# Nanobody substitutions against a Cutibacterium nitrate ABC transporter protein

The target was the ABC protein of a nitrate ABC superfamily ATP binding cassette transporter from Cutibacterium, or possibly one domain of it.

Target sequence: MLIQRANVTDIWFEDDEALVIVDDAIFRLSPLAVAIWDVLETPLEFDELGRELEALVGPPPDGTLTEALTSFVGTMTLNGILMKT

Starting nanobody, numbered sequentially along the chain: EVQLVESGGGVVQPGGSLRLSCAASGFTFSSYWMYWYRQAAGIERELIAAISPRGSSFYVDSVKGRFTISRDNSENTMYLQMNSLRAEDTGLYYCARADGSDGDIEILSPENVSWGQGTLVTVSS

Backbone model:
Amino acid sequence: MLIQRANVTDIWFEDDEALVIVDDAIFRLSPLAVAIWDVLETPLEFDELGRELEALVGPPPDGTLTEALTSFVGTMTLNGILMKT
Amino acid sequence: EVQLVESGGGVVQPGGSLRLSCAASGFTFSSYWMYWYRQAAGIERELIAAISPRGSSFYVDSVKGRFTISRDNSENTMYLQMNSLRAEDTGLYYCARADGSDGDIEILSPENVSWGQGTLVTVSS
């Protein structure tokens, strides 16, 4: 199962944050969510996404990146920021 | 208690200008993204501009080039300079702060935002 960027209406970047517009819904992405977006410049499998993200932002102190990543990808997918194929 | 108080609305002719202010209290203003929304009669509130803590500004297409959002963190105040006003700009203008939902993704919907009372802008010939 591949994860990729959805076809959002607009996205505005400032530093390591962003505003994403999906139809008439608006979301502010903090640095970690933007990092996920950046890594998904190409579609990736969940495990690949995890490895690329860890390479970019470093491992979490307690080693639970998979659970955090599952939550972020879930929220971003539910809100039309990402999609699964 | 978060308080947001808009001011500066009024009646203006098409092509005119107005400057709105939003006085903020009850939170660390300099740490928050701040937003301007507007609401025309019979329509849902819509985001029109956003400003980051560091002062970077963002606009929807319908106001881009005509409106300028700014902030003064030392005075806990946000502004909206509105130029080249059109009849379509008539409405209640609200300043807003996200209440925080998910720490890494904020949803800017009416139930997740702190609002002021609004200030009325009327553009009529």

Every statement about binding here rests on the scoring of predicted structures, so neither the structures nor the outcomes were measured.

1. The first round made G103E in the nanobody's CDR3, where the glycine only grazed target Ser30. The variant ranked about the same, and the starting design remained the incumbent. Glu103 made marginal contact with target Arg28. Elsewhere, binder Tyr35 gained packing against target Leu19, and binder Phe58 against Leu19 and Ile21, without evident benefit.

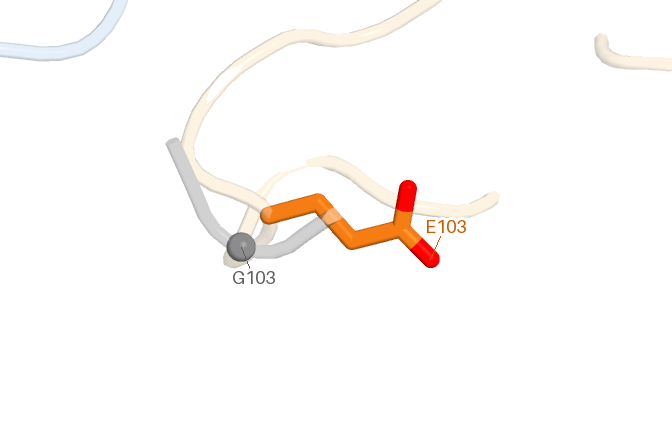
The G103E site, with no target residue near enough to draw; close-ups show the old side chain in gray, the new one in orange and target residues in blue. The close-ups each come from a single predicted structure, whose polar contacts are dashed; a bond that most other predictions lack is treated as absent in the text.

2. F58W and Y59F were made together in CDR2. Phe58 had rested against target Trp12, Phe13 and Glu14, while Tyr59 just brushed Trp12. The pair was predicted to stabilize the complex and was carried forward. Trp58 lay against target Trp12, Leu19 and Ile21, binder Trp33 also reached Trp12, and Phe59 had no consistent partner. The larger indole probably covered these hydrophobic strand residues better, although this round alone could not apportion the credit.

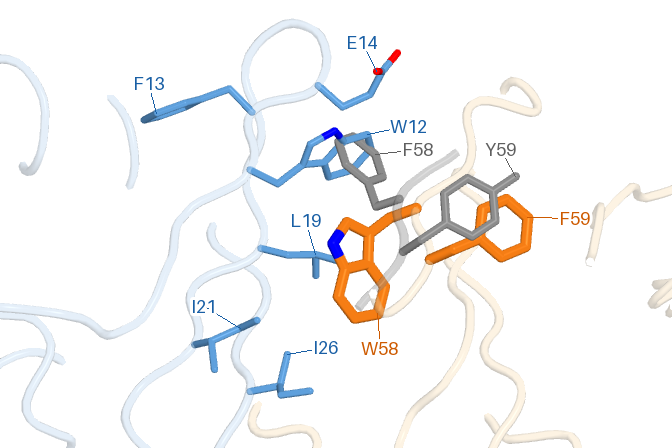
F58W and Y59F with target Trp12, Phe13, Glu14, Leu19, Ile21 and Ile26.

3. G103E was tried again on the new incumbent, in which Gly103 had no lasting contact with the target. Predicted affinity rose, and the substitution was kept. Glu103 made a backbone hydrogen bond to target Ser30. With no salt bridge involved, replacing a flexible glycine may simply have steadied the loop. The same substitution had been neutral in round 1, so its value apparently depended on the rest of the design.

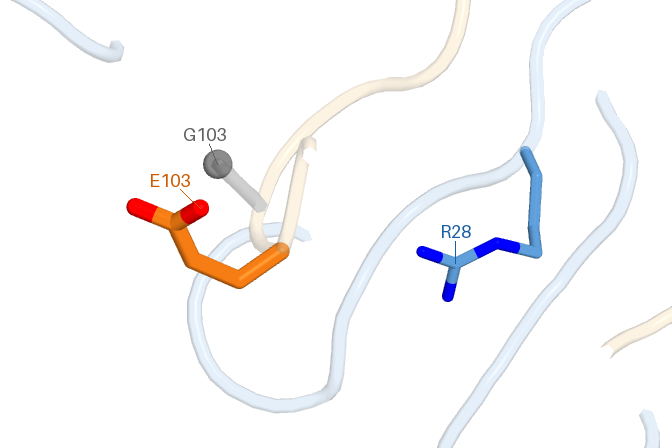
G103E beside target Arg28.

4. Y35E put a carboxylate in place of a CDR1 tyrosine that had only glancing contact with target Arg28. The variant ranked far worse and was dropped. It could not be placed reliably on the target. Losing so light a contact hardly explains this; the ring may support the nanobody's own binding surface in a way that glutamate cannot.

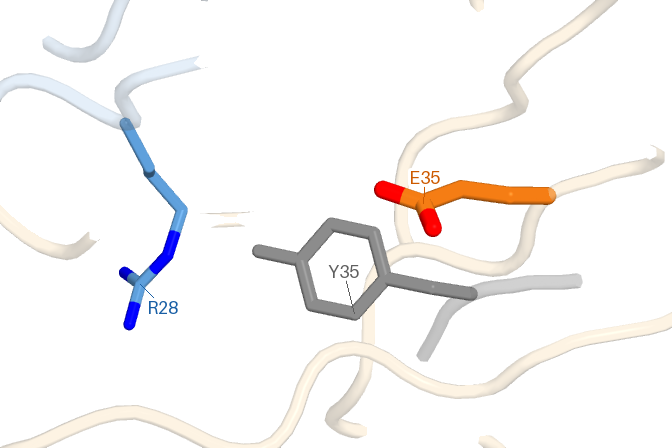
Y35E with target Arg28.

5. D104Q and I105D changed neighbouring CDR3 residues. Asp104 had hydrogen-bonded to target Ser30, backbone to backbone, and leaned on Phe72, while Ile105 sat among target Phe27, Leu29, Phe72, Thr75 and Met76. The result was far inferior to the incumbent by the score, and no dependable binding geometry emerged. Putting a charge into the largely nonpolar site around Ile105 is the likelier cause, but the two substitutions were not separated.

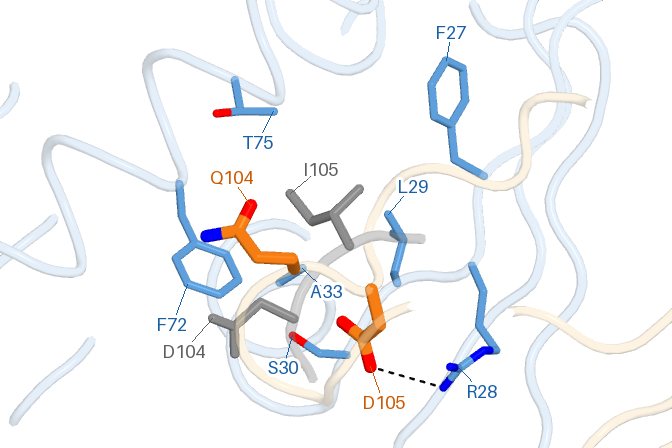
D104Q and I105D among target Phe27, Arg28, Leu29, Ser30, Ala33, Phe72 and Thr75.

6. W58I exchanged the indole that met target Trp12, Leu19 and Ile21 for a branched aliphatic side chain. The modelled interaction became much weaker, and Trp58 stayed. Ile58 still touched Trp12 and Leu19 but missed Ile21, and binder Trp33 lost its packing against target Trp12. Hydrophobicity alone seemed insufficient here, probably because the patch needs a broad, flat partner.

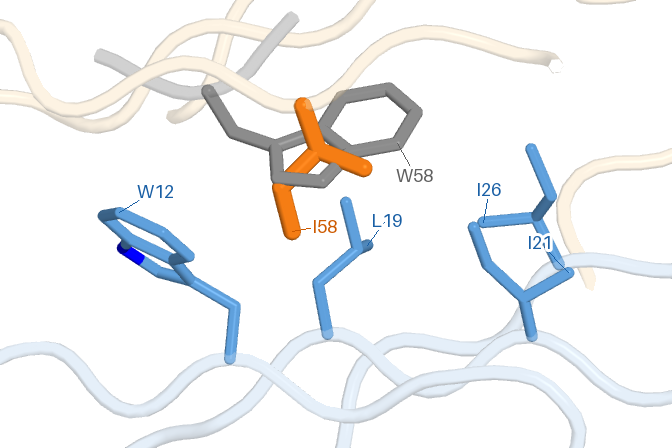
W58I facing target Trp12, Leu19, Ile21 and Ile26.

7. S52T added a methyl group to a CDR2 serine that, in the incumbent, scarcely reached target Glu14. The ranking was essentially unchanged, so serine was retained. Thr52 packed against target Trp12 and Glu14, but the added contact brought no discernible advantage.

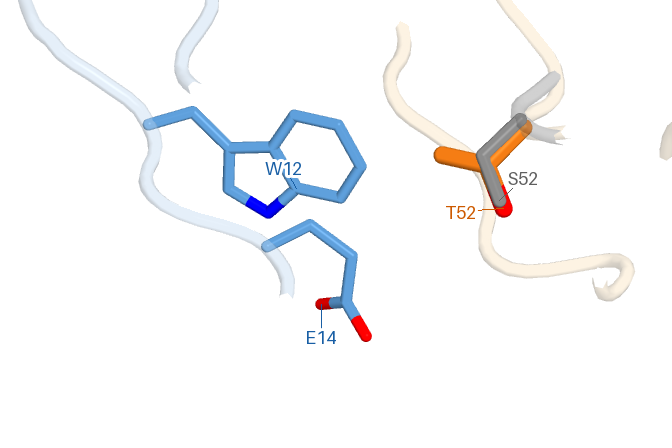
S52T next to target Trp12 and Glu14.

8. W58F restored the original phenylalanine in place of the tryptophan spanning target Trp12, Leu19 and Ile21, while leaving binder Phe59 in place. Predicted affinity fell, and the incumbent stood. Phe58 held only Trp12, and binder Trp33 again lost its contact with that residue. This reversal isolated a contribution from Trp58 to the gain in round 2. The loss was smaller than with isoleucine, suggesting that both aromatic character and size mattered.

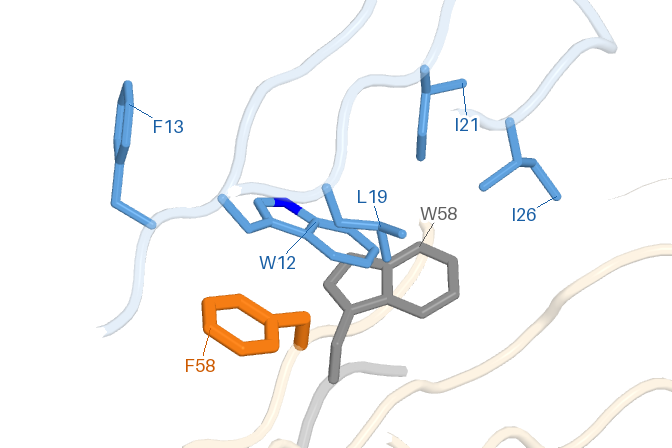
W58F with target Trp12, Phe13, Leu19, Ile21 and Ile26.

9. I107M replaced a CDR3 isoleucine that lay against target Phe27. It ranked worse and was not kept. Met107 still met Phe27, and binder Asp104 even gained a contact with target Leu32, so the contacts do not explain the decline. Possibly the β-branched isoleucine held this extended stretch in shape better than a flexible methionine.

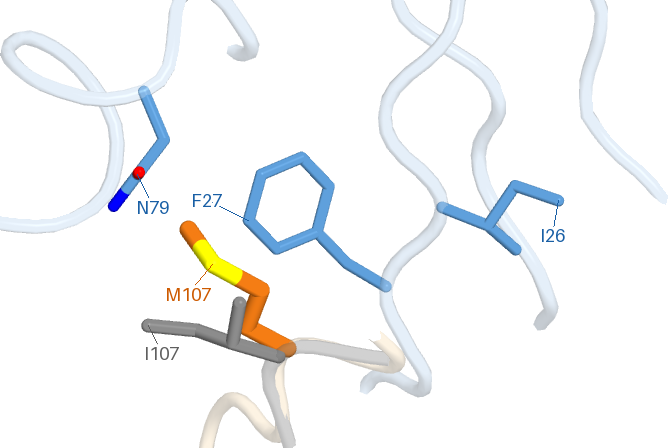
I107M near target Ile26, Phe27 and Asn79.

10. D102P introduced proline at a CDR3 position where aspartate had only skimmed target Arg28. Predicted affinity rose sharply, and this variant became the incumbent. Pro102 made a backbone hydrogen bond to Arg28, while binder Ile105 gave up its packing against target Phe27 and Leu29 but stayed against the helical residues Phe72, Thr75 and Met76. The loop appears to have settled differently, with proline's restricted backbone perhaps favouring a shape suited to the target.

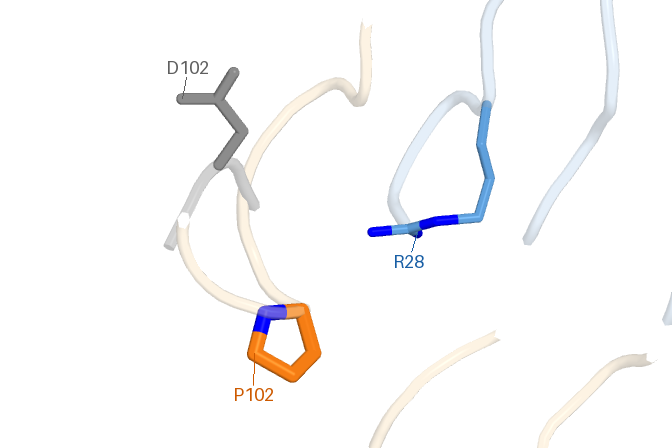
D102P and target Arg28, with the old binder laid onto the new pose.

11. E103P put another proline directly alongside, replacing the glutamate that had a backbone hydrogen bond to target Ser30. This was predicted to destabilize the complex greatly, and Glu103 was retained. Pro103 still made that bond, so the contacts offer no explanation. Consecutive prolines may have constrained the loop too tightly, or the glutamate's charge may have been useful near target Arg28.

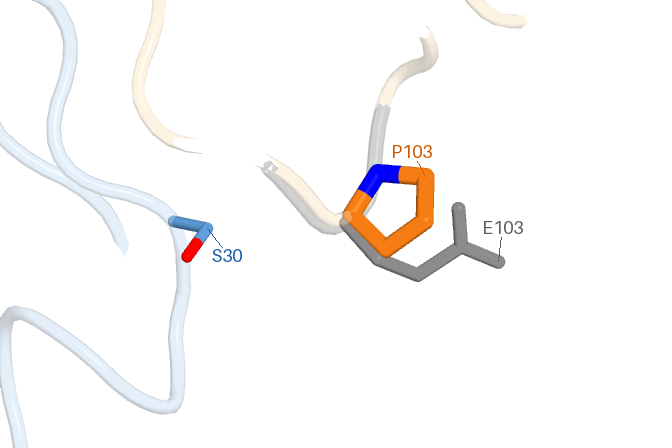
E103P beside target Ser30.

12. P102T and D104N altered two binder residues that each now made a backbone hydrogen bond to target Arg28. The modelled interaction weakened, and neither substitution was adopted. Both bonds survived, and binder Ile105 regained contact with target Leu29. Loss of proline's rigidity or of a negative charge near the arginine could be responsible; the round cannot distinguish them.

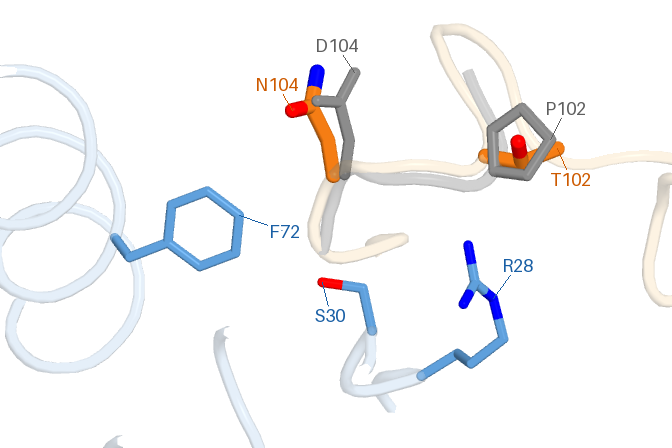
P102T and D104N with target Arg28, Ser30 and Phe72.

13. S52T returned, this time in a design where Ser52 had no persistent target contact. It came out about level with the incumbent, which was kept. As in round 7, Thr52 settled against target Trp12 and Glu14, suggesting that the position had room for a methyl group but gained little from it.

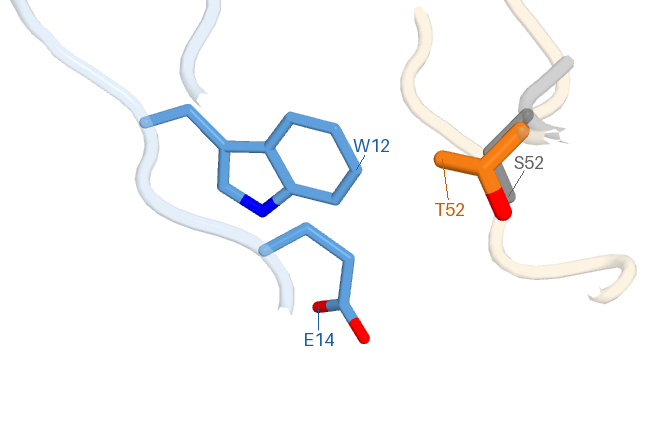
S52T with target Trp12 and Glu14.

14. S56Y in CDR2 was combined with L108D in CDR3. Ser56 had touched and hydrogen-bonded to target Glu14, while Leu108 paired its backbone with target Ile26 and packed against Ile26 and Phe27. The variant ranked far worse and was discarded. The prediction gave no trustworthy arrangement of the two proteins. Aspartate would be a poor partner for that hydrophobic strand, though the bulky tyrosine may also have contributed.

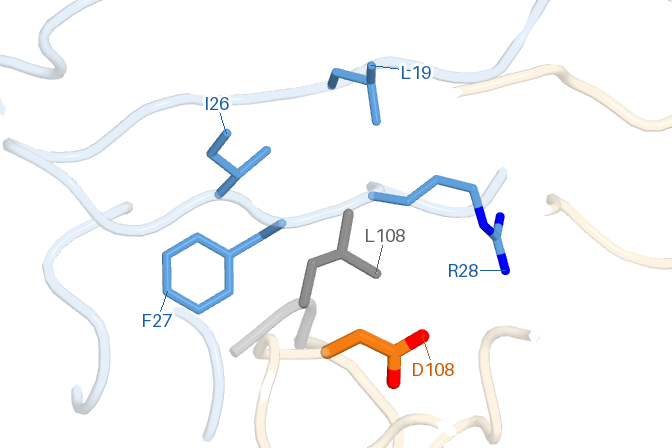
L108D with target Leu19, Ile26, Phe27 and Arg28, the variant laid onto the earlier design's pose.

15. Y35Q placed a neutral amide where the binder's tyrosine lightly touched target Arg28. By the score it was far inferior, and Tyr35 stayed. As with glutamate in round 4, the binding mode was left uncertain. Negative charge therefore cannot be the whole explanation, and loss of the aromatic ring's structural support would fit both results.

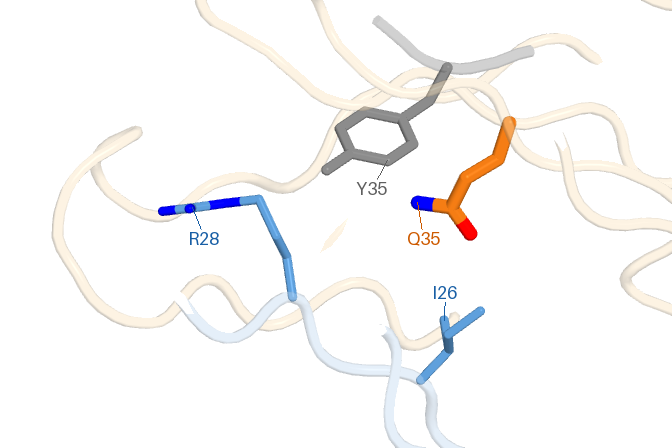
Y35Q near target Ile26 and Arg28.

16. S56R put a long, positively charged side chain in place of the serine hydrogen-bonded to target Glu14. Predicted affinity hardly moved, leaving the incumbent in place. Arg56 lay against Glu14 and formed a salt bridge with it. The costs of desolvating and ordering an arginine may have cancelled whatever the ion pair offered.

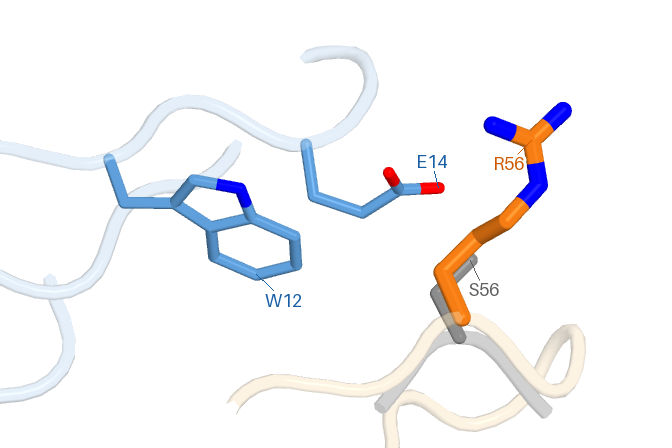
S56R with target Trp12 and Glu14.

17. S57A removed the hydroxyl from a CDR2 serine in faint contact with target Trp12. The two designs ranked about equally, and the substitution was not carried forward. Ala57 brushed Trp12 just as lightly, so the hydroxyl probably did little at the interface.

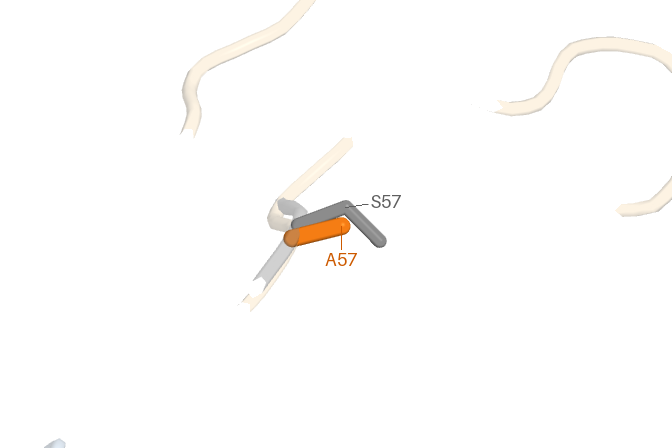
S57A, with no target residue close enough to be drawn.

18. S56D was paired with I105T. Ser56 had its hydrogen bond to target Glu14, and Ile105 nestled against target Ala33, Phe72, Thr75 and Met76. The modelled interaction grew far weaker, and the incumbent held. Asp56 still touched Glu14 but brought its charge close to both that residue and target Asp15, against which binder Arg54 gained packing. Thr105 made only tenuous contacts around the isoleucine's site. Charge repulsion and lost hydrophobic packing are both plausible causes, in unknown proportion.

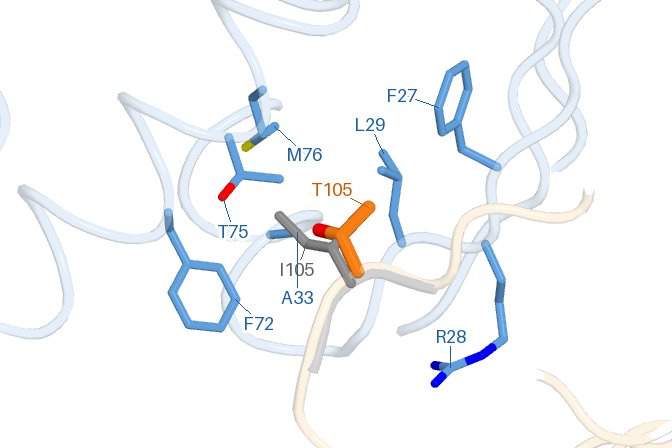
I105T among target Phe27, Arg28, Leu29, Ala33, Phe72, Thr75 and Met76.

19. E106I replaced a CDR3 glutamate that engaged target Arg28 through backbone pairing, packing and a salt bridge. The variant ranked far worse and was set aside. No convincing model of the complex was obtained. Isoleucine cannot form the salt bridge, which may have helped keep CDR3 in register with the target strand.

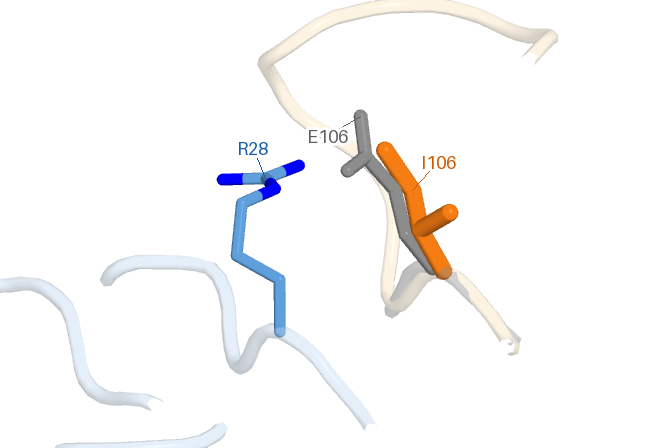
E106I beside target Arg28.

The best design was the incumbent from round 10, carrying F58W, Y59F, D102P and G103E. It ranked far better than the starting nanobody, and its interface was predicted with confidence.

Final sequence: EVQLVESGGGVVQPGGSLRLSCAASGFTFSSYWMYWYRQAAGIERELIAAISPRGSSWFVDSVKGRFTISRDNSENTMYLQMNSLRAEDTGLYYCARADGSPEDIEILSPENVSWGQGTLVTVSS

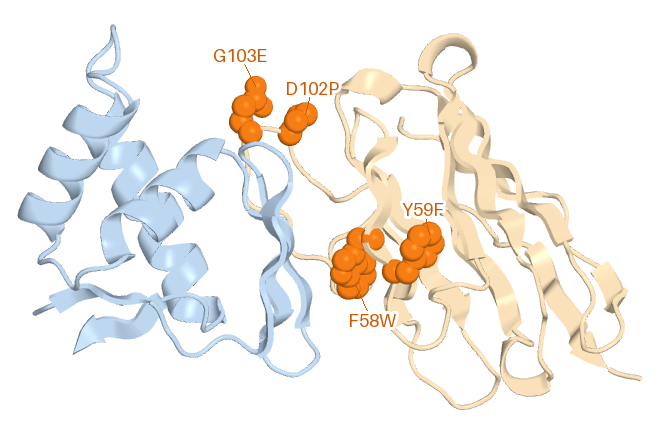
The whole final complex, with the target in pale blue, the binder in pale orange and the side chains that differ from the start as orange spheres.

Against this target, the predictions favour a CDR3 that runs along the strand from Ile26 to Arg28 and pairs with its backbone. On the binder, that means an acidic Glu106 opposite target Arg28, isoleucine rather than methionine at 107 against Phe27, and a hydrophobic Leu108 over Ile26 and Phe27. Binder Ile105 supplies a nonpolar side chain for the helical patch of target Ala33, Phe72, Thr75 and Met76, although positions 105 and 108 were varied only in paired substitutions. Just upstream, binder Pro102 and Glu103 are favoured, probably for the loop shape that presents backbone hydrogen bonds to target Arg28 and Ser30.

Outside CDR3, the predictions favour a large aromatic at binder position 58, with tryptophan the best of those tried, joining binder Trp33 over target Trp12 and Leu19. The target's acidic Glu14, Asp15 and Glu17 were met by binder Ser56, Arg54 and Trp33 respectively, and extra packing at binder position 52 or a salt bridge from 56 added no predicted affinity. The binder changes to avoid are replacing Tyr35 with a nonaromatic polar residue, shrinking Trp58, placing proline at 103 and removing the charge at 106. Polar or charged residues at 105 and 108, and an acid at 56, are probably best avoided too.